Shaping a minibinder against a bacterial acyltransferase

The starting design is a helical minibinder of 87 residues that lays its first and third helices against a bacterial acyltransferase.

The target sequence, possibly one domain of the enzyme: MKSFLKSVARGLLYHPRGVRIGRTSKVRRPWWILNPSRITIGESTRIGSYATLYALDTYAGVPWDGKIRIGDDVYIGRWAQMHSVGLIEIGDGSVLSEYVFLTDDSHGFDPAGPPIMKQPLSSKGPVKLGKRCFLGVGATVMPGVTLGDHCIVGARSVVTRSFPAYSVIAGNPARLIKTYDPAIGTWISAEKNELQQLKG

The starting binder: SSIVEMMLKSLKEVKEILKALNPQNKEMLKEFREKFKEFKELMKEYEKTPPGSPKSMELEQKLYDLFMEIMDLAEEMIVERLEELAQ

Predicted structure:
């Protein structure tokens, strides 16, 4: 009885109103959520305080269809920011450290056009993180980026292009550092991997 | 300011939840109201402080600590009330 009542109380406090969220998940307050009906969160997921989850349905008079989908067993540290005009998707078992920023939109910057804040948004496509990805503190993922399963993003990296599963990436812009070699069961440097492929 | 507004919005939502449950523990209700008043007073001081100053950062931390105390108290109040209603 008491553990059930604590679960109900936590649902009232830690389940943002209007978000489809698994009963076992917890979003810590405070949060900033735009269009909660466009956001889904799976089971056993934890999101830290100060999260900003913006699923935009309009900007500067232009309609959008922003969605955010967060899977099961995801951990997201404090101060996460997600700005979606199409889709941001986070695969099951992923770990996002504090201060991560994911966005699938860009402001227009035509110098012949109106001020930047009044130019229409654009999107190079969705942001998708595969299963069991790890994003270090302060990592940024830019529009149109897909990371395959089990990608590792170094702290403070800016990911501007997609990478296949089992990639370790870092830097601004992020580049490939290591790949996982299943034949020997270990991570190998991208430089060594290129040399081995040439010899092979 | 937007960080403190996020906290204030959350506190107002929690207050609405508590009001709907009509908790019966007068001592905890008094404590919640006193802490919420303290939060609003600190918020006014924070708003008068130059952004990014050491004092602003100190006040922001105090606001967050108090916010977490209020959230812990609210959870306890809700559990106690749900136990009463389940009798």
């Amino acid at each position: 009885m008491k553990s059930f009542l604590k679960s109900v109380a936590r649902g009232l406090l830690y389940h943002p109103r209007g978000v489809r969220i698994g009963r076992t998940s917890k979003v810590r307050r405070p949060w900033w959520i735009l269009n909660p009906s466009r956001i889904t969160i799976g089971e056993s997921t934890r999101i830290g305080s100060y999260a900003t989850l913006y699923a935009l349905d309009t900007y500067a008079g232009v309609p959008w269809d922003g969605k955010i989908r967060i899977g099961d067993d995801v951990y997201i540290g404090r101060w996460a920011q997600m700005h979606s005009v199409g889709l941001i998707e986070i695969g099951d078992g992923s770990v996002l450290s504090e201060y991560v920023f994911l966005t699938d939109d860009s402001h227009g910057f035509d110098p012949a056009g109106p001020p930047i804040m009044k130019q229409p948004l654009s999107s190079k496509g969705p942001v998708k993180l595969g299963k069991r990805c790890f994003l270090g503190v302060g990592a940024t993922v830019m529009p149109g980026v897909t990371l395959g399963d089990h990608c590792i993003v170094g702290a403070r990296s800016v990911v501007t292009r997609s990478f296949p599963a089992y990639s370790v990436i870092a830097g601004n812009p992020a580049r490939l550092i290591k790949t996982y070699d299943p034949a020997i069961g270990t991570w190998i440097s991208a430089e060594k991997n290129e040399l081995q492929q040439l010899k092979g | 300011s937007s960080i403190v507004e996020m906290m204030l919005k959350s506190l107002k939502e929690v207050k609405e939840i508590l009001k709907a449950l009509n908790p019966q523990n007068k001592e905890m209700l008094k404590e919640f109201r006193e802490k919420f008043k303290e939060f609003k007073e600190l918020m006014k001081e924070y708003e008068k402080t130059p952004p990014g100053s050491p004092k602003s950062m100190e006040l922001e931390q105090k606001l967050y600590d108090l916010f977490m105390e209020i959230m812990d108290l609210a959870e306890e109040m809700i559990v106690e009330r749900l136990e009463e209603l389940a009798q």

Every structure and every verdict on binding here is a prediction, untested by experiment.

On the binder's first helix, I3, E5, M6 and M7 cover a ring-rich patch formed by target P30, W31, W32, Y50 and W79. Binder S10, E13 and V14 gather around target R29, joined by F67 and M71 from the third helix. Farther along that helix, binder E75, I78, V79, L82 and E83 follow the target's N-terminal helix from L13 back to L5. Each candidate is made from the template, meaning the best design so far, which at first is this one.

1. Binder E5 rests on target W32, binder M6 on target P30, W31, W32 and Y50, and binder M71 on target R29. What happens with E5W, M6A and M71W together? The candidate ranks worse than the template and cannot be placed reliably on the target. Alanine may leave a hollow where methionine lay, or the tryptophans may crowd the interface, but the effects cannot be separated.

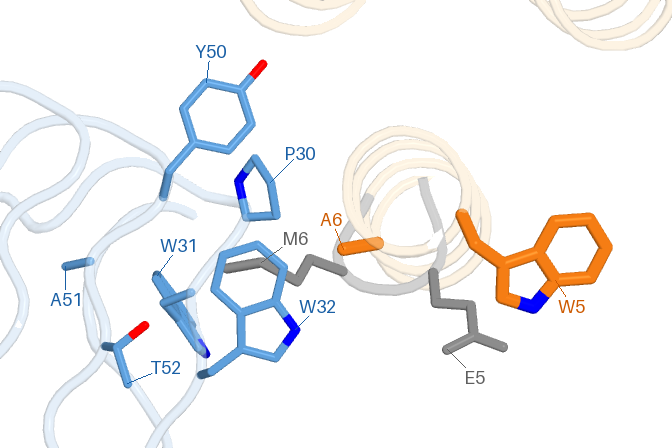
Binder M6A and E5W near target P30, W31, W32 and Y50, with old side chains gray, new ones orange and target residues blue. Dashes in these pictures mark polar contacts in a single prediction; the text counts only contacts that most of the models share.

2. Binder E75 forms a salt bridge with target R10 and leans on target L13. What comes of E75D, which keeps the charge on a shorter side chain? Predicted binding is about the same, and the template stays. The binder sits differently, however, with D75 hydrogen bonding to target S49 and lying against target R78. A similar ranking can conceal a different arrangement.

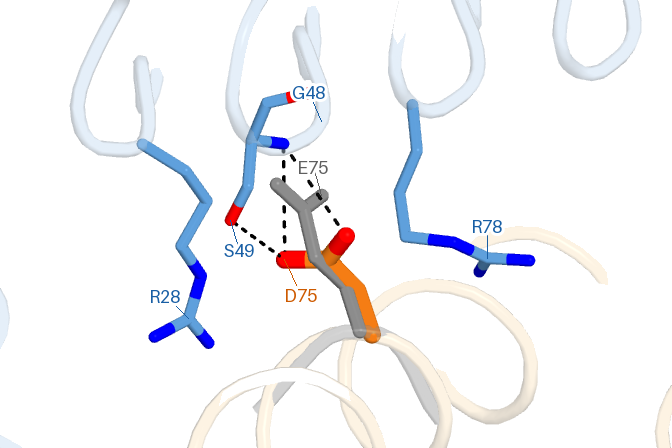
Binder E75D, with the old binder overlaid, near target R28, S49 and R78.

3. Binder V14, in the first helix, touches target L13 and R29. How does the slightly larger side chain of V14I fare? It scores level with the template and is not kept. Isoleucine meets the same target residues, so the site seems to have room for an extra carbon without rewarding it.

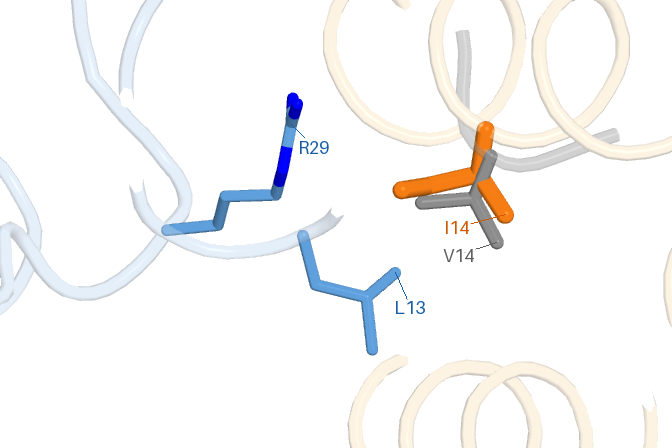
Binder V14I beside target L13 and R29.

4. Binder E5 lies against target W32, while binder E60, in the third helix, has no lasting contact with the target. What do E5P and E60R do? The ranking hardly moves, and the template stands. Binder P5 only grazes W32 and binder R60 finds no partner, suggesting that neither glutamate contributes much.

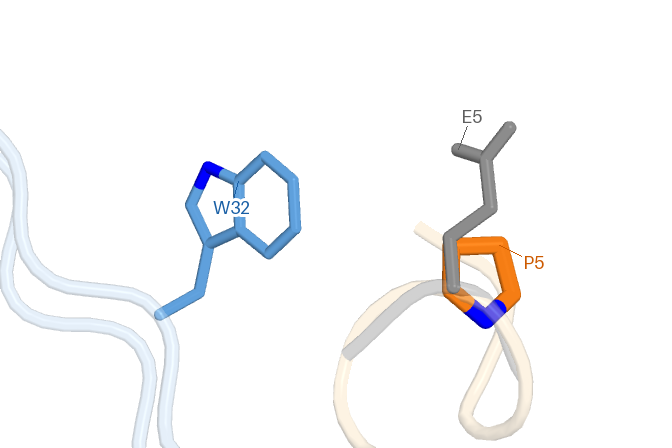
Binder E5P beside target W32.

5. In the binder's third helix, M68 has no regular partner, E75 meets target R10 and L13, and E83 touches target L5. Where do M68I, E75K and E83M lead? Predicted binding is far weaker, and no dependable arrangement emerges. Lysine facing target R10 could turn attraction into repulsion, though the other substitutions may share the blame.

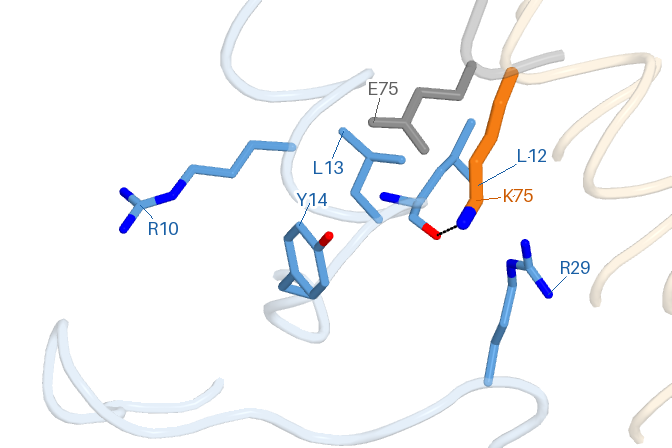
Binder E75K among target R10, L13, Y14 and R29.

6. Binder E13 makes a salt bridge from the first helix to target R29. What if E13Q removes its charge? The candidate ranks about even with the template, which is retained. Glutamine hydrogen bonds to R29, and binder M71 picks up target L13. These contacts may make up for the lost charge pair.

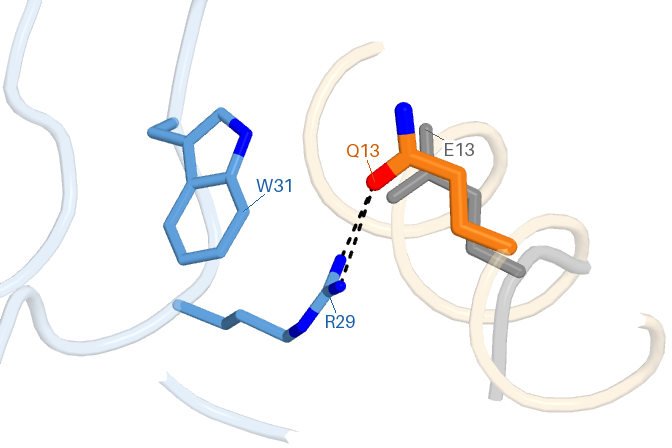
Binder E13Q near target R29 and W31.

7. Binder S10 hydrogen bonds to target R29 and touches target P30, while binder E75 engages target R10 and L13. How do S10P and E75A compare with the template? They score far below it, leaving the binder's position uncertain. Proline within a helix lacks the backbone hydrogen that holds the turn together, and alanine cannot form a salt bridge, so either could contribute.

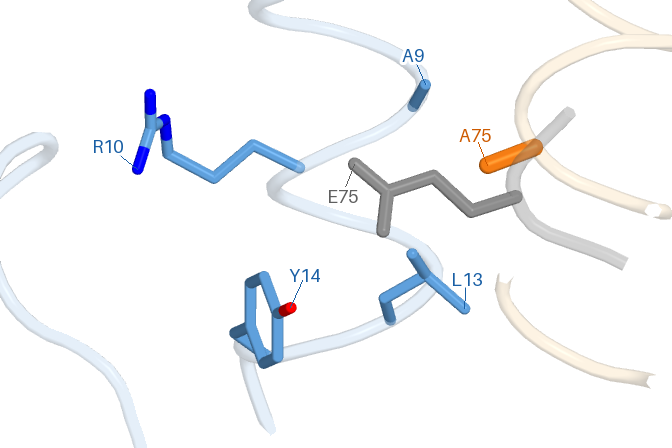
Binder E75A near target A9, R10, L13 and Y14.

8. Binder F67 sits against target R29 and P30, and binder V79 against target K6. What is the effect of F67Y with V79D? The pair ranks far worse, with no trustworthy placement. Both substitutions add polarity to the third helix's contact face, and shielding those groups from water may be costly, even with a target lysine nearby.

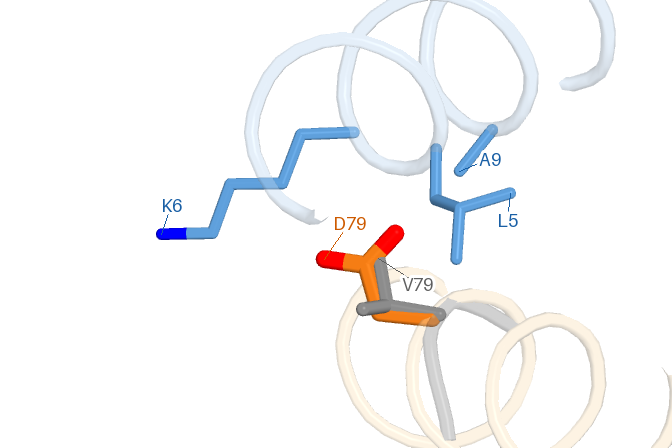
Binder V79D, overlaid on the template, near target L5, K6 and A9.

9. Binder S10 contacts target R29 and P30, and binder Y64 lies on target Y50. What follows from S10M and Y64L? Predicted binding is weaker. The binder shifts: its M10 moves to target W31 while its L64 stays with Y50. New contacts appear, including a salt bridge from binder D72 to R29, but binder I3 leaves target W79 and binder M6 leaves P30 and W31. The longer side chain at position 10 may push the first helix out of its seat.

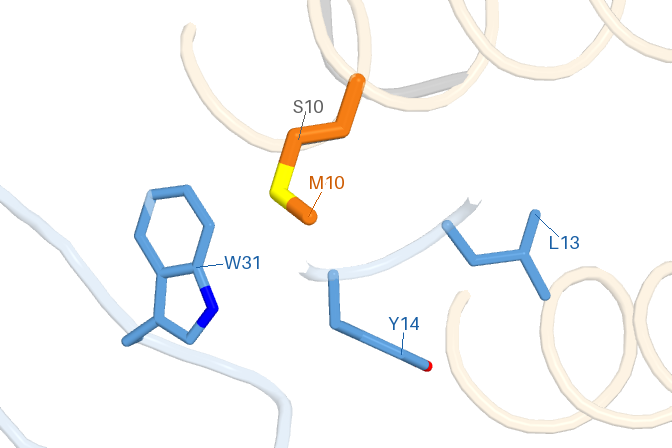
Binder S10M, with the old binder overlaid, near target L13, Y14 and W31.

10. Binder V14 nestles against target L13 and R29. What does V14A do there? It scores below the template, and the complex is no longer well defined. Since isoleucine is tolerated and alanine is not, this position probably needs at least valine's nonpolar bulk to reach the target.

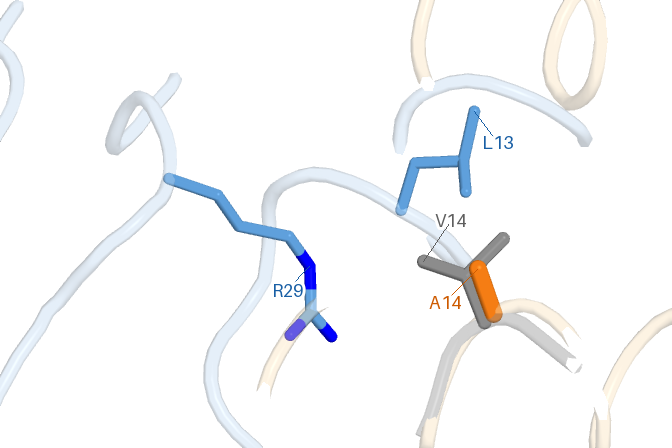
Binder V14A, overlaid on the template, beside target L13 and R29.

11. Binder E5 touches target W32. How does a charge reversal, E5K, turn out? Predicted binding is essentially unchanged, and so is the template. The lysine makes no sustained contact, and binder S10 loses its hydrogen bond to target R29. Neither that bond nor the glutamate's contact appears essential.

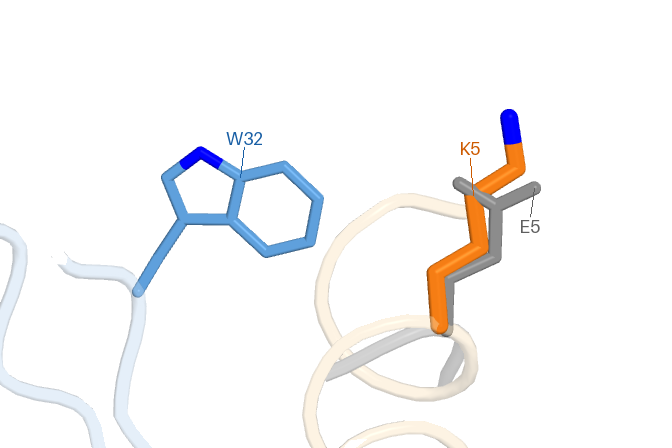
Binder E5K near target W32.

12. Binder F67 presses its ring against target R29 and P30. What does F67Y do alone? It ranks worse. Tyrosine keeps the same neighbours, so the contacts offer no explanation, although its hydroxyl may be awkward to bury. The drop is smaller than in candidate 8, which suggests that V79D adds harm of its own.

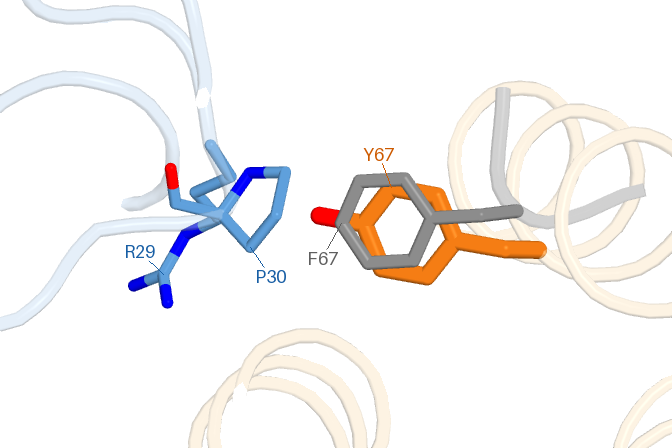
Binder F67Y beside target R29 and P30.

13. Binder I3, near the start of the first helix, lies against target Y50 and W79. What happens with I3P? Predicted binding is stronger, and this candidate becomes the template. Proline keeps those aromatic partners, and binder S1 now reaches target W32. A helix's first turn accommodates proline readily, so its rigid ring may steady this end while offering a good surface to the target's rings.

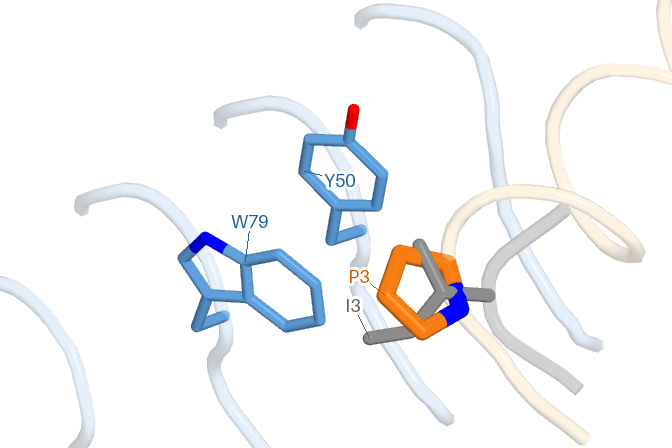
Binder I3P beside target Y50 and W79.

14. Binder V14 meets target L13 and R29, and binder I78 meets target A9 and L13. How do V14D and I78W fare together? They score far below the new template, and no convincing complex forms in the prediction. Aspartate brings charge beside a leucine, while tryptophan may be too large to lie along the target helix. Either could spoil the fit around target L13.

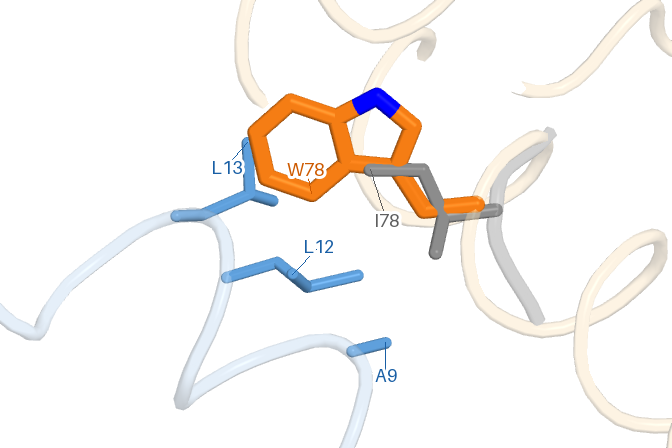
Binder I78W, overlaid on the template, near target A9, L12 and L13.

15. Along the binder's third helix, F67 touches target R29 and P30, E75 touches target R10 and L13, and L82 touches target V8 and A9. What comes of F67Y, E75G and L82W? The candidate ranks far worse, and its placement is unresolved. F67Y is unfavorable even alone; glycine may also loosen the helix and tryptophan may crowd the target, but their shares are unknown.

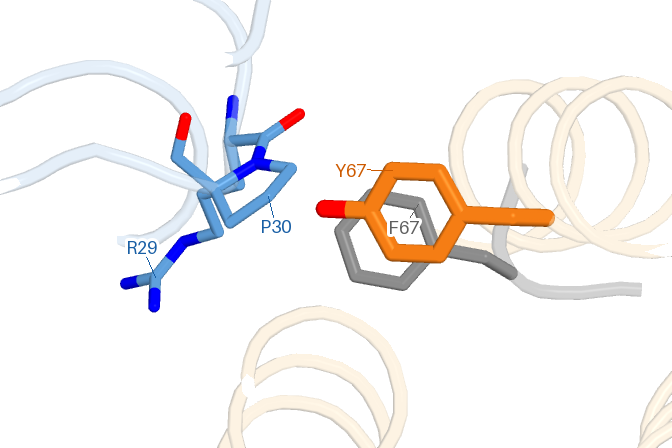
Binder F67Y with target R29 and P30.

16. Binder P50 lies in a loop with no regular target partner, and binder F67 rests on target R29 and P30. What does pairing P50E with F67Y give? Predicted binding is weaker than the template's. Binder E50 remains unengaged and binder Y67 keeps the same neighbours, but binder M7 loses target P30 and binder M71 loses target Y14. The result resembles F67Y alone, making tyrosine the likelier cause.

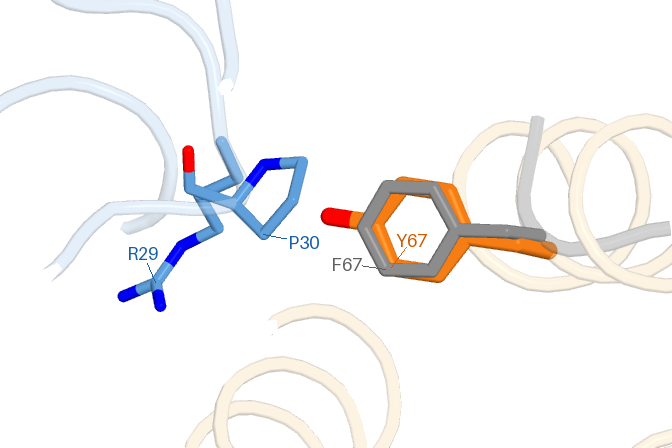
Target R29 and P30 next to binder F67Y.

17. Binder M7 lies on target P30, while binder Y64 only brushes target Y50 in this template. Where do M7L and Y64D leave the design? It scores above the template and takes its place. Binder L7 reaches target Y50 as well as P30, and binder D64 forms a salt bridge with target R78. Meanwhile, binder E75 lets go of target R10, and binder M71 of target Y14. The added packing, the new charge pair or both may outweigh those losses.

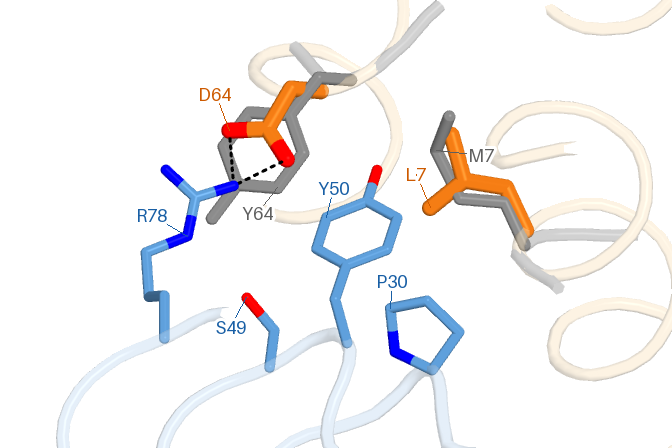
Binder M7L and Y64D among target P30, S49, Y50 and R78.

18. Binder V4, in the first helix, and binder T49, in a loop, have no lasting target contacts, while binder M68 skims target R28, R29 and S49. What do V4P, T49A and M68D bring? Predicted binding is far stronger, and all three are carried forward. Binder D68 forms a salt bridge with target R28, which binder D64 now also holds through a salt bridge and a backbone hydrogen bond. Binder M6 trades target P30 and W31 for W79, and binder S1 leaves target W32. The acidic grip on R28 is a plausible cause, although binder P4 and A49, still without target partners, could help by shaping the fold.

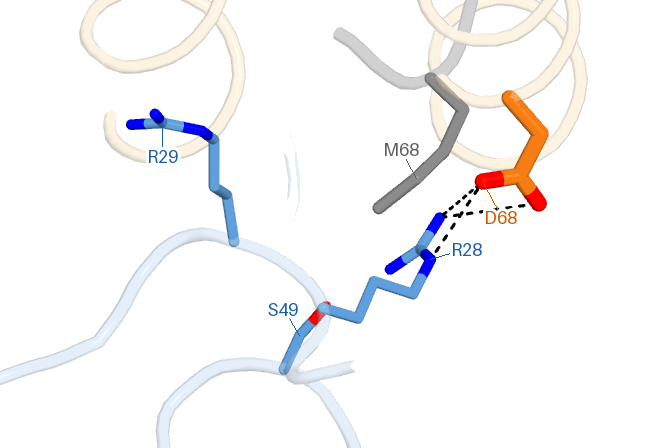
Binder M68D near target R28, R29 and S49.

Candidate 18 is the best design overall. It carries I3P, V4P, M7L, T49A, Y64D and M68D, ranks far better than the start, and has a confidently predicted interface.

The final binder: SSPPEMLLKSLKEVKEILKALNPQNKEMLKEFREKFKEFKELMKEYEKAPPGSPKSMELEQKLDDLFDEIMDLAEEMIVERLEELAQ

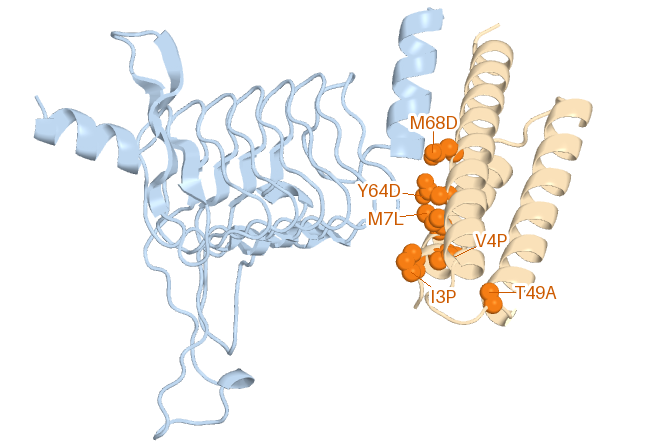
The whole final complex, with the target pale blue, the binder pale orange and side chains that differ from the start as orange spheres.

What, then, does this target want from a binder? At the aromatic patch of target W32, Y50 and W79, the predictions favor nonpolar side chains: proline at binder position 3, methionine at 6 and leucine at 7. Of the retained substitutions, only I3P shows its benefit in isolation. Neighbouring binder position 5 is permissive, accepting proline or lysine.

At the loop bearing target R28 and R29, the predictions favor acidic partners, with binder D64 and D68 around R28 and binder E13 at R29, where glutamine serves about as well. Beside them, phenylalanine is preferred to tyrosine at binder position 67, and the small serine remains at 10. Along the target's N-terminal helix, the favored surface is a stripe of moderately sized hydrophobic side chains. Binder V14, I17, M71 and I78 gather around target L12 and L13, and binder V79 and L82 cover target L5, with binder E83 pairing with target K2 at the end.

The predictions discourage shrinking binder position 14 and adding a hydroxyl at 67. Less certainly, because the evidence comes from combined substitutions, they also discourage aspartate at binder position 14 or 79, proline or methionine at 10, lysine, alanine or glycine at 75, and tryptophan at 71, 78 or 82.